# Side-chain swaps in a nanobody against an FeS cluster biogenesis protein

The target is an FeS cluster biogenesis domain-containing protein from Bacillaceae.

Target sequence: MLSITDAAKTELQKRLNKSETKKFIRLQLRFSCWVKLKLTLDESIHPNDEEIIIDGLHFIIDKTQLHYFNNNQIDYVPDQTGFMEFVAEAV

Starting nanobody, numbered sequentially along the chain: QVQLVESGGGMVQPGGSLRLSCAASGFTISNSFMSWVRRAPGKGPEWVSVISNGGDATSYADSVEGRFTISRDNAKNTLYLQMNSLKPEDTALYYCARLILGESGYYSYWGQGTQVTVSS

This is the structural model for those sequences.
Amino acid sequence: MLSITDAAKTELQKRLNKSETKKFIRLQLRFSCWVKLKLTLDESIHPNDEEIIIDGLHFIIDKTQLHYFNNNQIDYVPDQTGFMEFVAEAV
Amino acid sequence: QVQLVESGGGMVQPGGSLRLSCAASGFTISNSFMSWVRRAPGKGPEWVSVISNGGDATSYADSVEGRFTISRDNAKNTLYLQMNSLKPEDTALYYCARLILGESGYYSYWGQGTQVTVSS
């Protein structure tokens, strides 16, 4: 089960309110030199996406990546340099 | 104090196998994504594999896919890497690390590494 913190919800609502067309929050893991969470806003659901609604927010995740988010919580916190970022943390 | 201790490295011929272990203390790995990262001589760190907190999602670098298997034993607080069909290019210092899965993507805890040398 995926959840979000109040901090993450507040920031996501701000970003969604600035967009006229993007209604979905896409979560993606990027596997390159490092493993990173990519969070973007999107206007459409792709055929392989699963939609998860949390507190009225519409998250979309490629079905092949759903298992990474089991028992995780999306938070909005400072990184090592103090820059605010989204993270997925086990709960 | 937090500690990650890798073991199981050594010298092996091409085509051989090794099993690395990473014993964690000072924190519980069951709450964390865990990763293996390697550093070959003269090169920067290269991500090898990641496993989710529950162990049900895994991923591998292209260079090791099909040959390496990450696993965890949460009851023993231990992470494993089974390495089969080893090649000379797998020669590296292998680190166990705790991953903070975020947009910046960083490792909050590291081990000292265990040396794997693949040569004839």

All structures and outcomes here are computed predictions, and none has been confirmed by experiment.

1. Against the target, the Gly102Thr form is predicted to perform on a par with the running best, which remains the starting nanobody. Gly102, in CDR3, makes a main-chain hydrogen bond with target Leu37. Threonine keeps it and lays its side chain against target Glu85 and Val87. Elsewhere the binder picks up hydrogen bonds, while its Val50 leaves target Val35, and the exchange brings no net benefit.

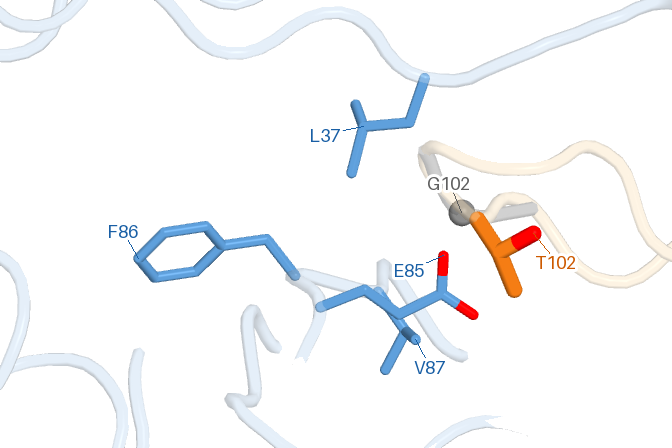
Gly102Thr beside target Leu37, Glu85, Phe86 and Val87, with the old residue gray, the new one orange and the target's residues blue. Only one of the repeated predictions is pictured each time, with dashes for its possible hydrogen bonds; only those that persist from model to model count as bonds in the text.

2. Computationally, the binder carrying Ser104Phe binds comparably to the running best, and the swap is not kept. Ser104 in CDR3 hydrogen-bonds to target Glu85 through both backbone and side chain, whereas phenylalanine only grazes target Lys36. The pose shifts, and binder Leu101 loses its main-chain bond to target Ala88. New hydrophobic contacts, such as binder Phe33 against target Leu29 and Leu37, may offset those losses.

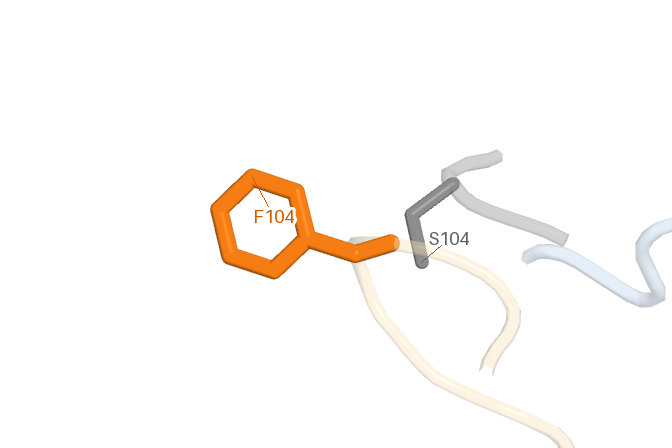
Ser104Phe, with the old binder laid onto the new pose and no target residue near enough to draw.

3. With the running best as the baseline, Ser59Phe raises predicted affinity and is carried forward. Serine at this CDR2 position reaches only target Phe31, but phenylalanine spans Phe31, Trp34 and Val35, a greasy loop that plausibly suits a ring better than a small hydroxyl. The binder also resettles: its Asn31 meets target Asn71 and Asn72, while its framework Trp47 gives up target Phe31 and Val35.

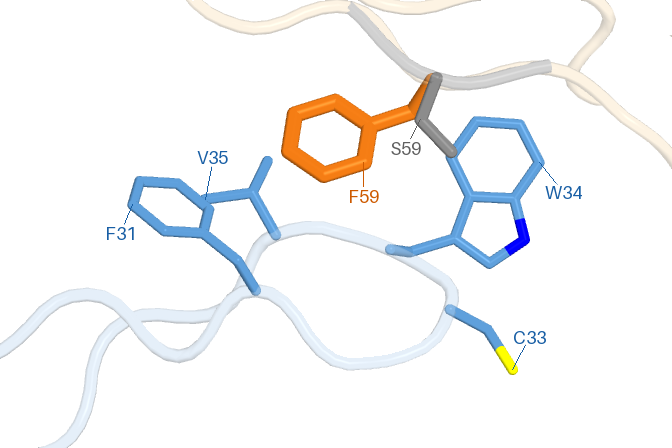
Ser59Phe beside target Phe31, Cys33, Trp34 and Val35, with the old binder laid onto the new pose.

4. The binder with Tyr107Arg is a stronger predicted hit than the running best and takes its place. In the current pose, this CDR3 tyrosine lies against target Asp79, Glu85 and Val87 and hydrogen-bonds to Glu85. Arginine forms a salt bridge with that glutamate, bonds to the backbone of target Pro78 and rests on Val77. A positive charge probably complements this acidic patch better than a neutral ring does.

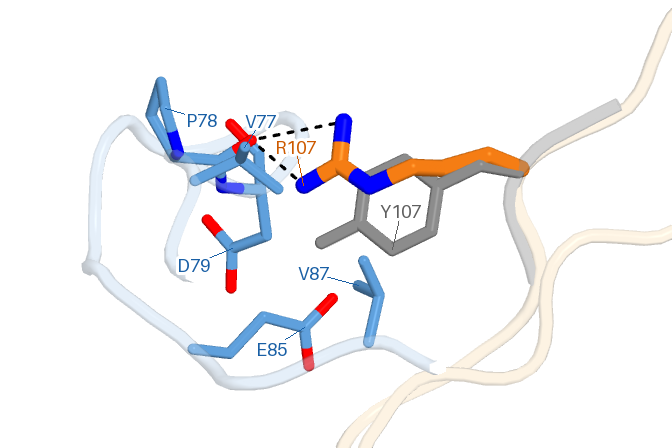
Tyr107Arg among target Val77, Pro78, Asp79, Glu85 and Val87.

5. The effect of Gly102Thr on modelled binding, judged against a running best that now has Phe59 and Arg107, is a reduction, so glycine stays. Locally, threonine again keeps the bond to target Leu37 and touches Glu85 and Val87. This time, though, binder Glu103 loses its backbone bond to target Glu85, and binder Phe59 leaves target Trp34 and Val35. Those indirect losses may be why a previously neutral swap now has a cost.

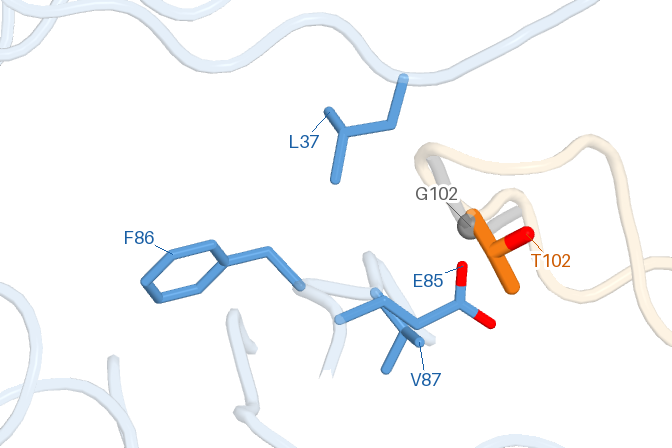
Gly102Thr in the Phe59/Arg107 binder, near target Leu37, Glu85, Phe86 and Val87.

6. There is reason to expect that Phe33Tyr/Arg107Ala makes binding much weaker, and the pair is dropped. Binder Phe33, in CDR1, sits against target Leu29, Val35 and Tyr68, and tyrosine trades that packing for hydrogen bonds to Asn72 and the Tyr68 backbone. Alanine at 107 touches target Trp34 in a shifted pose but forfeits the Glu85 salt bridge and the Pro78 bond. Either loss could matter, and this variant cannot separate them.

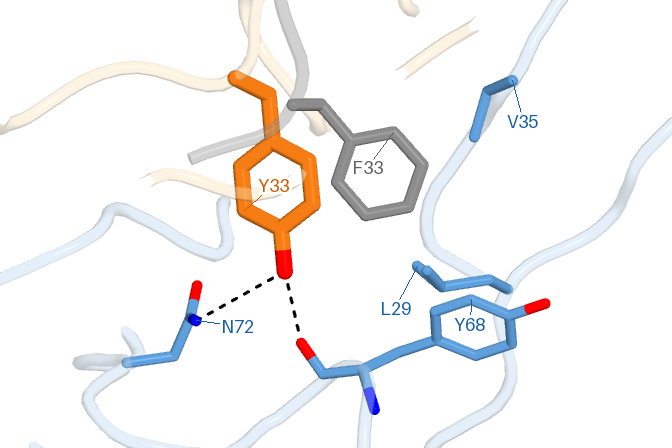
The Phe33Tyr swap beside target Leu29, Val35, Tyr68 and Asn72.

7. Against the target, the Gly102Trp form is predicted to perform far worse than the running best. Tryptophan keeps the main-chain bond to target Leu37, adds another to Leu39 and leans on Glu85. However, the pose moves, pulling binder Val50 and Phe59 off target Trp34. Making room for an indole here seems to cost more at the hydrophobic loop than it earns locally.

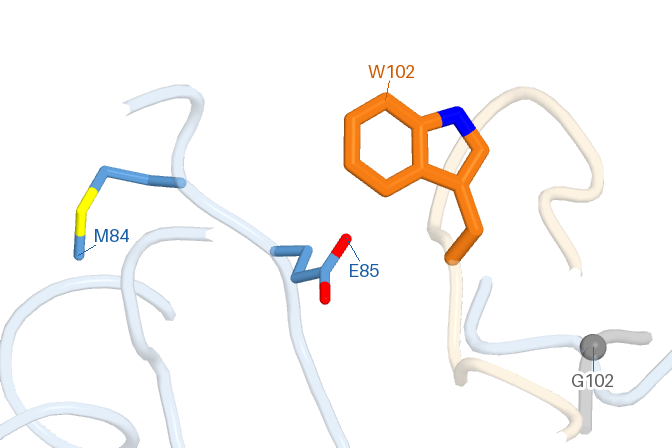
Gly102Trp near target Met84 and Glu85, with the old binder laid onto the new pose.

8. Computationally, the binder carrying Leu101Ile/Tyr106Phe binds more favorably than the running best, and both CDR3 swaps are kept. Residue 101 holds on to target Val35 and its main-chain bond with Ala88, while exchanging Leu29 for Lys36 and Leu37. Residue 106 gives up a hydrogen bond to the backbone of target Val35 and now covers Trp34 as well as Val35. An unfavorable approach between binder Glu103 and target Glu85 also disappears. Better nonpolar fit and less repulsion are plausible causes, though neither swap can be credited alone.

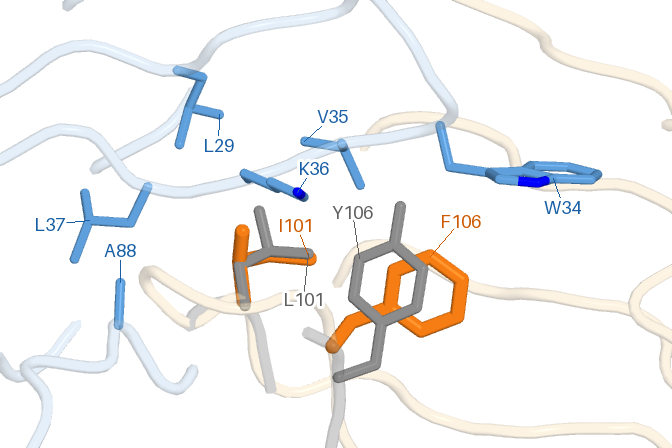
Leu101Ile/Tyr106Phe with target Leu29, Trp34, Val35, Lys36, Leu37 and Ala88.

9. With the new running best as the baseline, Asp56Leu/Gly105Asp sharply lowers predicted affinity. Asp56 in CDR2 normally nestles against target His67 and Tyr68 and hydrogen-bonds to both, while Gly105 in CDR3 just brushes target Val35 and Lys36. The variant cannot be placed reliably on the target, so there are no new contacts to explain the result or single out either swap.

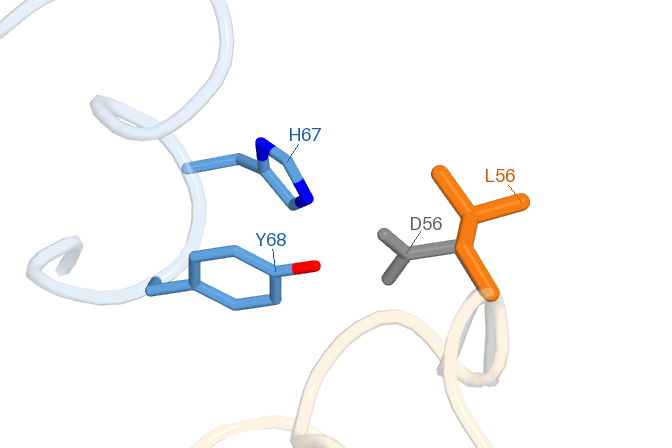
The Asp56Leu swap near target His67 and Tyr68, with the variant laid onto the earlier design's pose.

10. The effect of Gly102Thr on computed binding, judged against the running best with Ile101 and Phe106, is neutral, and glycine is retained. Threonine preserves the bond to target Leu37, contacts Glu85 and Val87, and now hydrogen-bonds to Glu85. Binder Glu103 loses its backbone bond to that same glutamate, so the new bond may simply replace the old.

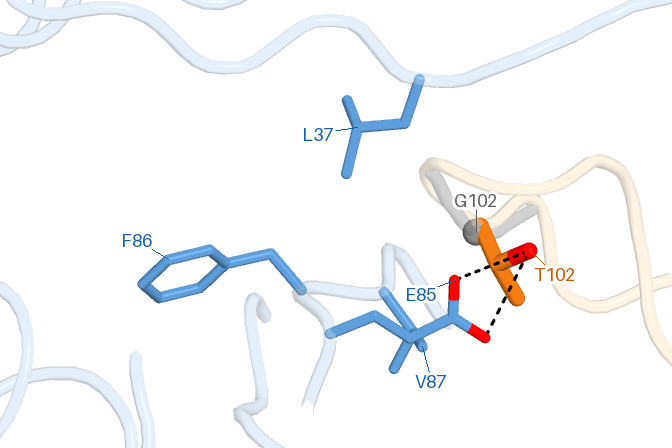
Gly102Thr in the Ile101/Phe106 binder, near target Leu37, Glu85, Phe86 and Val87.

11. There is reason to expect that Ser52Met/Asp56Ile, both in CDR2, makes binding much weaker. Methionine keeps serine's contact with target Tyr68 and extends to target Phe31, but isoleucine loses the aspartate's hydrogen bonds and scarcely reaches target His67. Binder Asn53 also loses its bond to the His67 backbone, and binder Phe59 leaves target Phe31 and Trp34. Methionine may be competing with Phe59 for space, though it is never tried alone.

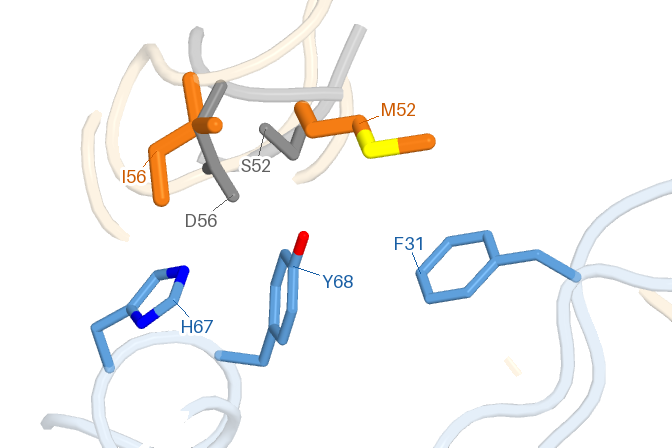
Ser52Met/Asp56Ile beside target Phe31, His67 and Tyr68.

12. Against the target, the Ile101Phe form is predicted to perform far worse than the running best. The ring keeps target Val35, Leu37 and the main-chain bond to Ala88, and exchanges Lys36 for Leu29. Meanwhile binder Phe106 loses target Val35, and binder Asn53 loses its bond to the backbone of target Tyr68. An aromatic may be too bulky where leucine and isoleucine fit, although these modest changes hardly explain so large a drop.

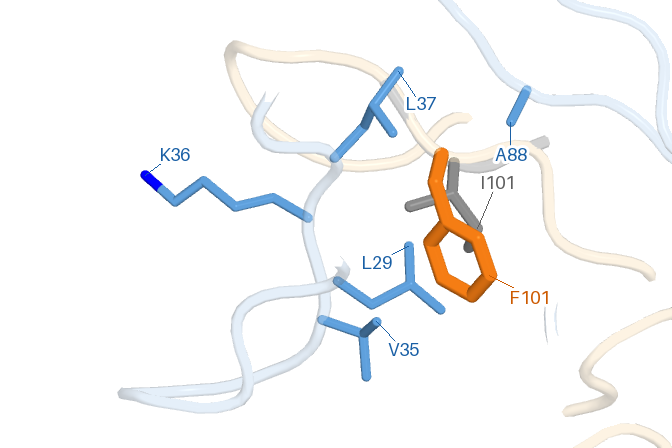
Ile101Phe among target Leu29, Val35, Lys36, Leu37 and Ala88.

13. Computationally, the binder carrying Gly102Leu binds less favorably than the running best. Like threonine, leucine keeps glycine's bond to target Leu37 and adds contact with Glu85 and Val87. The salt bridge from binder Arg107 to Glu85 is lost, however, which suggests that a greasy side chain here disturbs a more valuable charge pair.

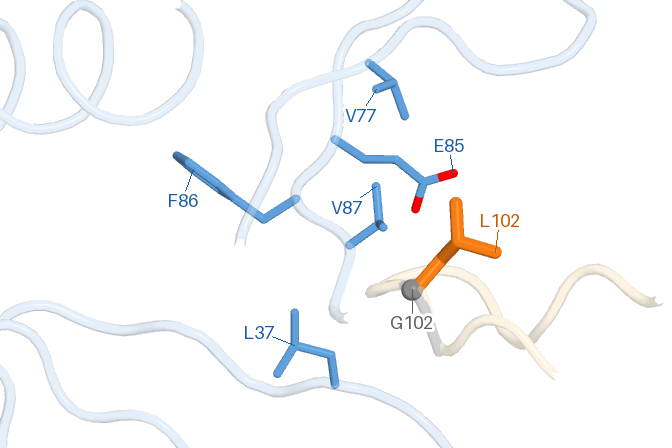
Gly102Leu beside target Leu37, Val77, Glu85, Phe86 and Val87.

14. With the running best as the baseline, Asp56Gln leaves predicted affinity about where it was, and aspartate stays. Glutamine loses the hydrogen bonds to target His67 and Tyr68 and only skims His67. Those bonds therefore appear dispensable, and their loss alone is unlikely to explain variants 9 and 11. The cause there could be a hydrophobic residue at 56, the accompanying swaps, or both.

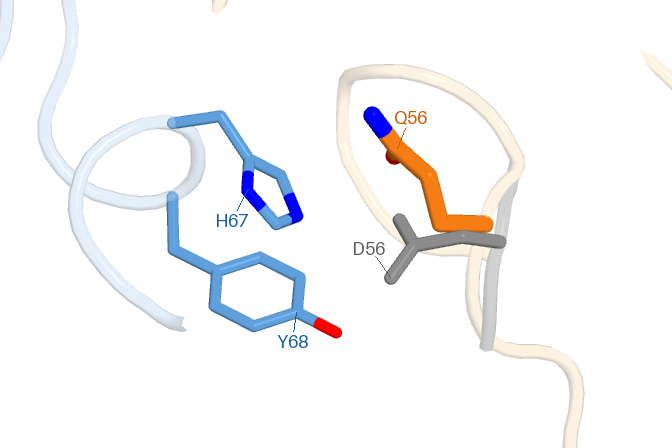
Asp56Gln next to target His67 and Tyr68.

15. The binder with Gly102Asp is a far weaker predicted hit than the running best. Where the glycine form bonds to target Leu37, this variant finds no dependable binding arrangement. Other side chains at 102 lie against target Glu85, so repulsion between carboxylates is a reasonable guess, without contacts to confirm it.

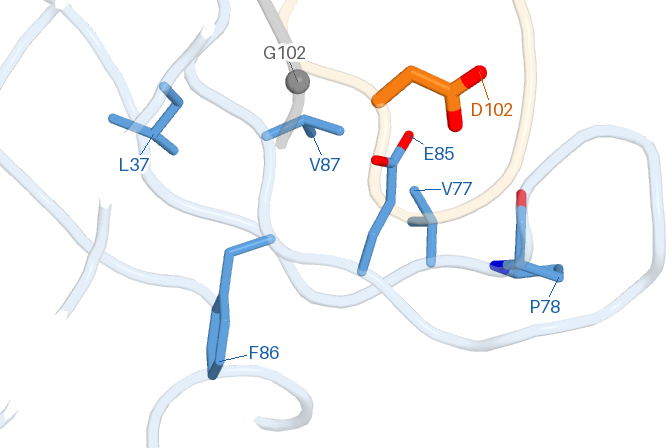
Gly102Asp laid onto the earlier design's pose, near target Leu37, Val77, Pro78, Glu85, Phe86 and Val87.

16. The effect of Gly105Glu/Phe106Ser on modelled binding, judged against the running best, is a large reduction. Gly105 lay at the edge of target Val35 and Lys36, and glutamate finds no stable partner. Serine at 106 touches target Lys36 in place of Trp34 and Val35, and the binder adopts a different pose. Losing aromatic cover of that loop is a likely contributor, but the added charge may matter too.

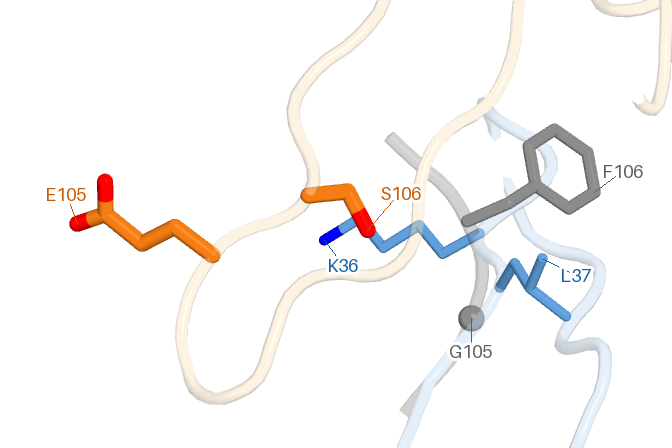
Gly105Glu/Phe106Ser near target Lys36 and Leu37, with the old binder laid onto the new pose.

The best design overall is variant 8, which carries Ser59Phe/Leu101Ile/Tyr106Phe/Tyr107Arg and is predicted to bind far better than the starting nanobody.

Final sequence: QVQLVESGGGMVQPGGSLRLSCAASGFTISNSFMSWVRRAPGKGPEWVSVISNGGDATFYADSVEGRFTISRDNAKNTLYLQMNSLKPEDTALYYCARLIIGESGFRSYWGQGTQVTVSS

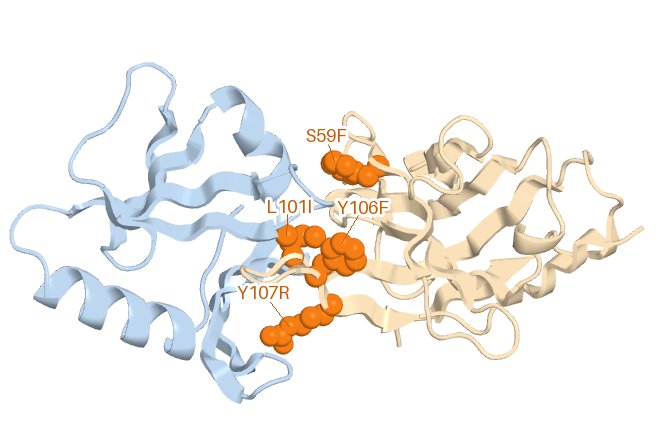
The whole final complex, with the target pale blue, the binder pale orange and the side chains that differ from the start as orange spheres.

The predictions favor a binder that covers the target's Phe31, Trp34 and Val35 loop with aromatic rings and offers target Glu85 a positive charge. Binder Phe59 and Arg107 have the clearest support, since each helps as a single swap. Binder Phe33, Trp47, Val50 and Phe106 complete the hydrophobic face, with Phe106 and the aliphatic Ile101 favored as a pair. CDR3 residues 101 to 103 pair their backbone with target Ala88, Leu37 and Phe86. Beside target His67 and Tyr68, binder position 56 accepts either aspartate or glutamine.

The predictions also favor leaving glycine at binder position 102, where threonine is neutral at best, leucine is worse, and tryptophan and aspartate are far worse. They argue against phenylalanine at 101. With less certainty, because these swaps come only in pairs, they disfavor acids at 105, hydrophobic residues at 52 and 56, tyrosine at 33, and small residues at 106 and 107. An added local contact tends not to pay when it dislodges the binder's aromatic packing or its salt bridge.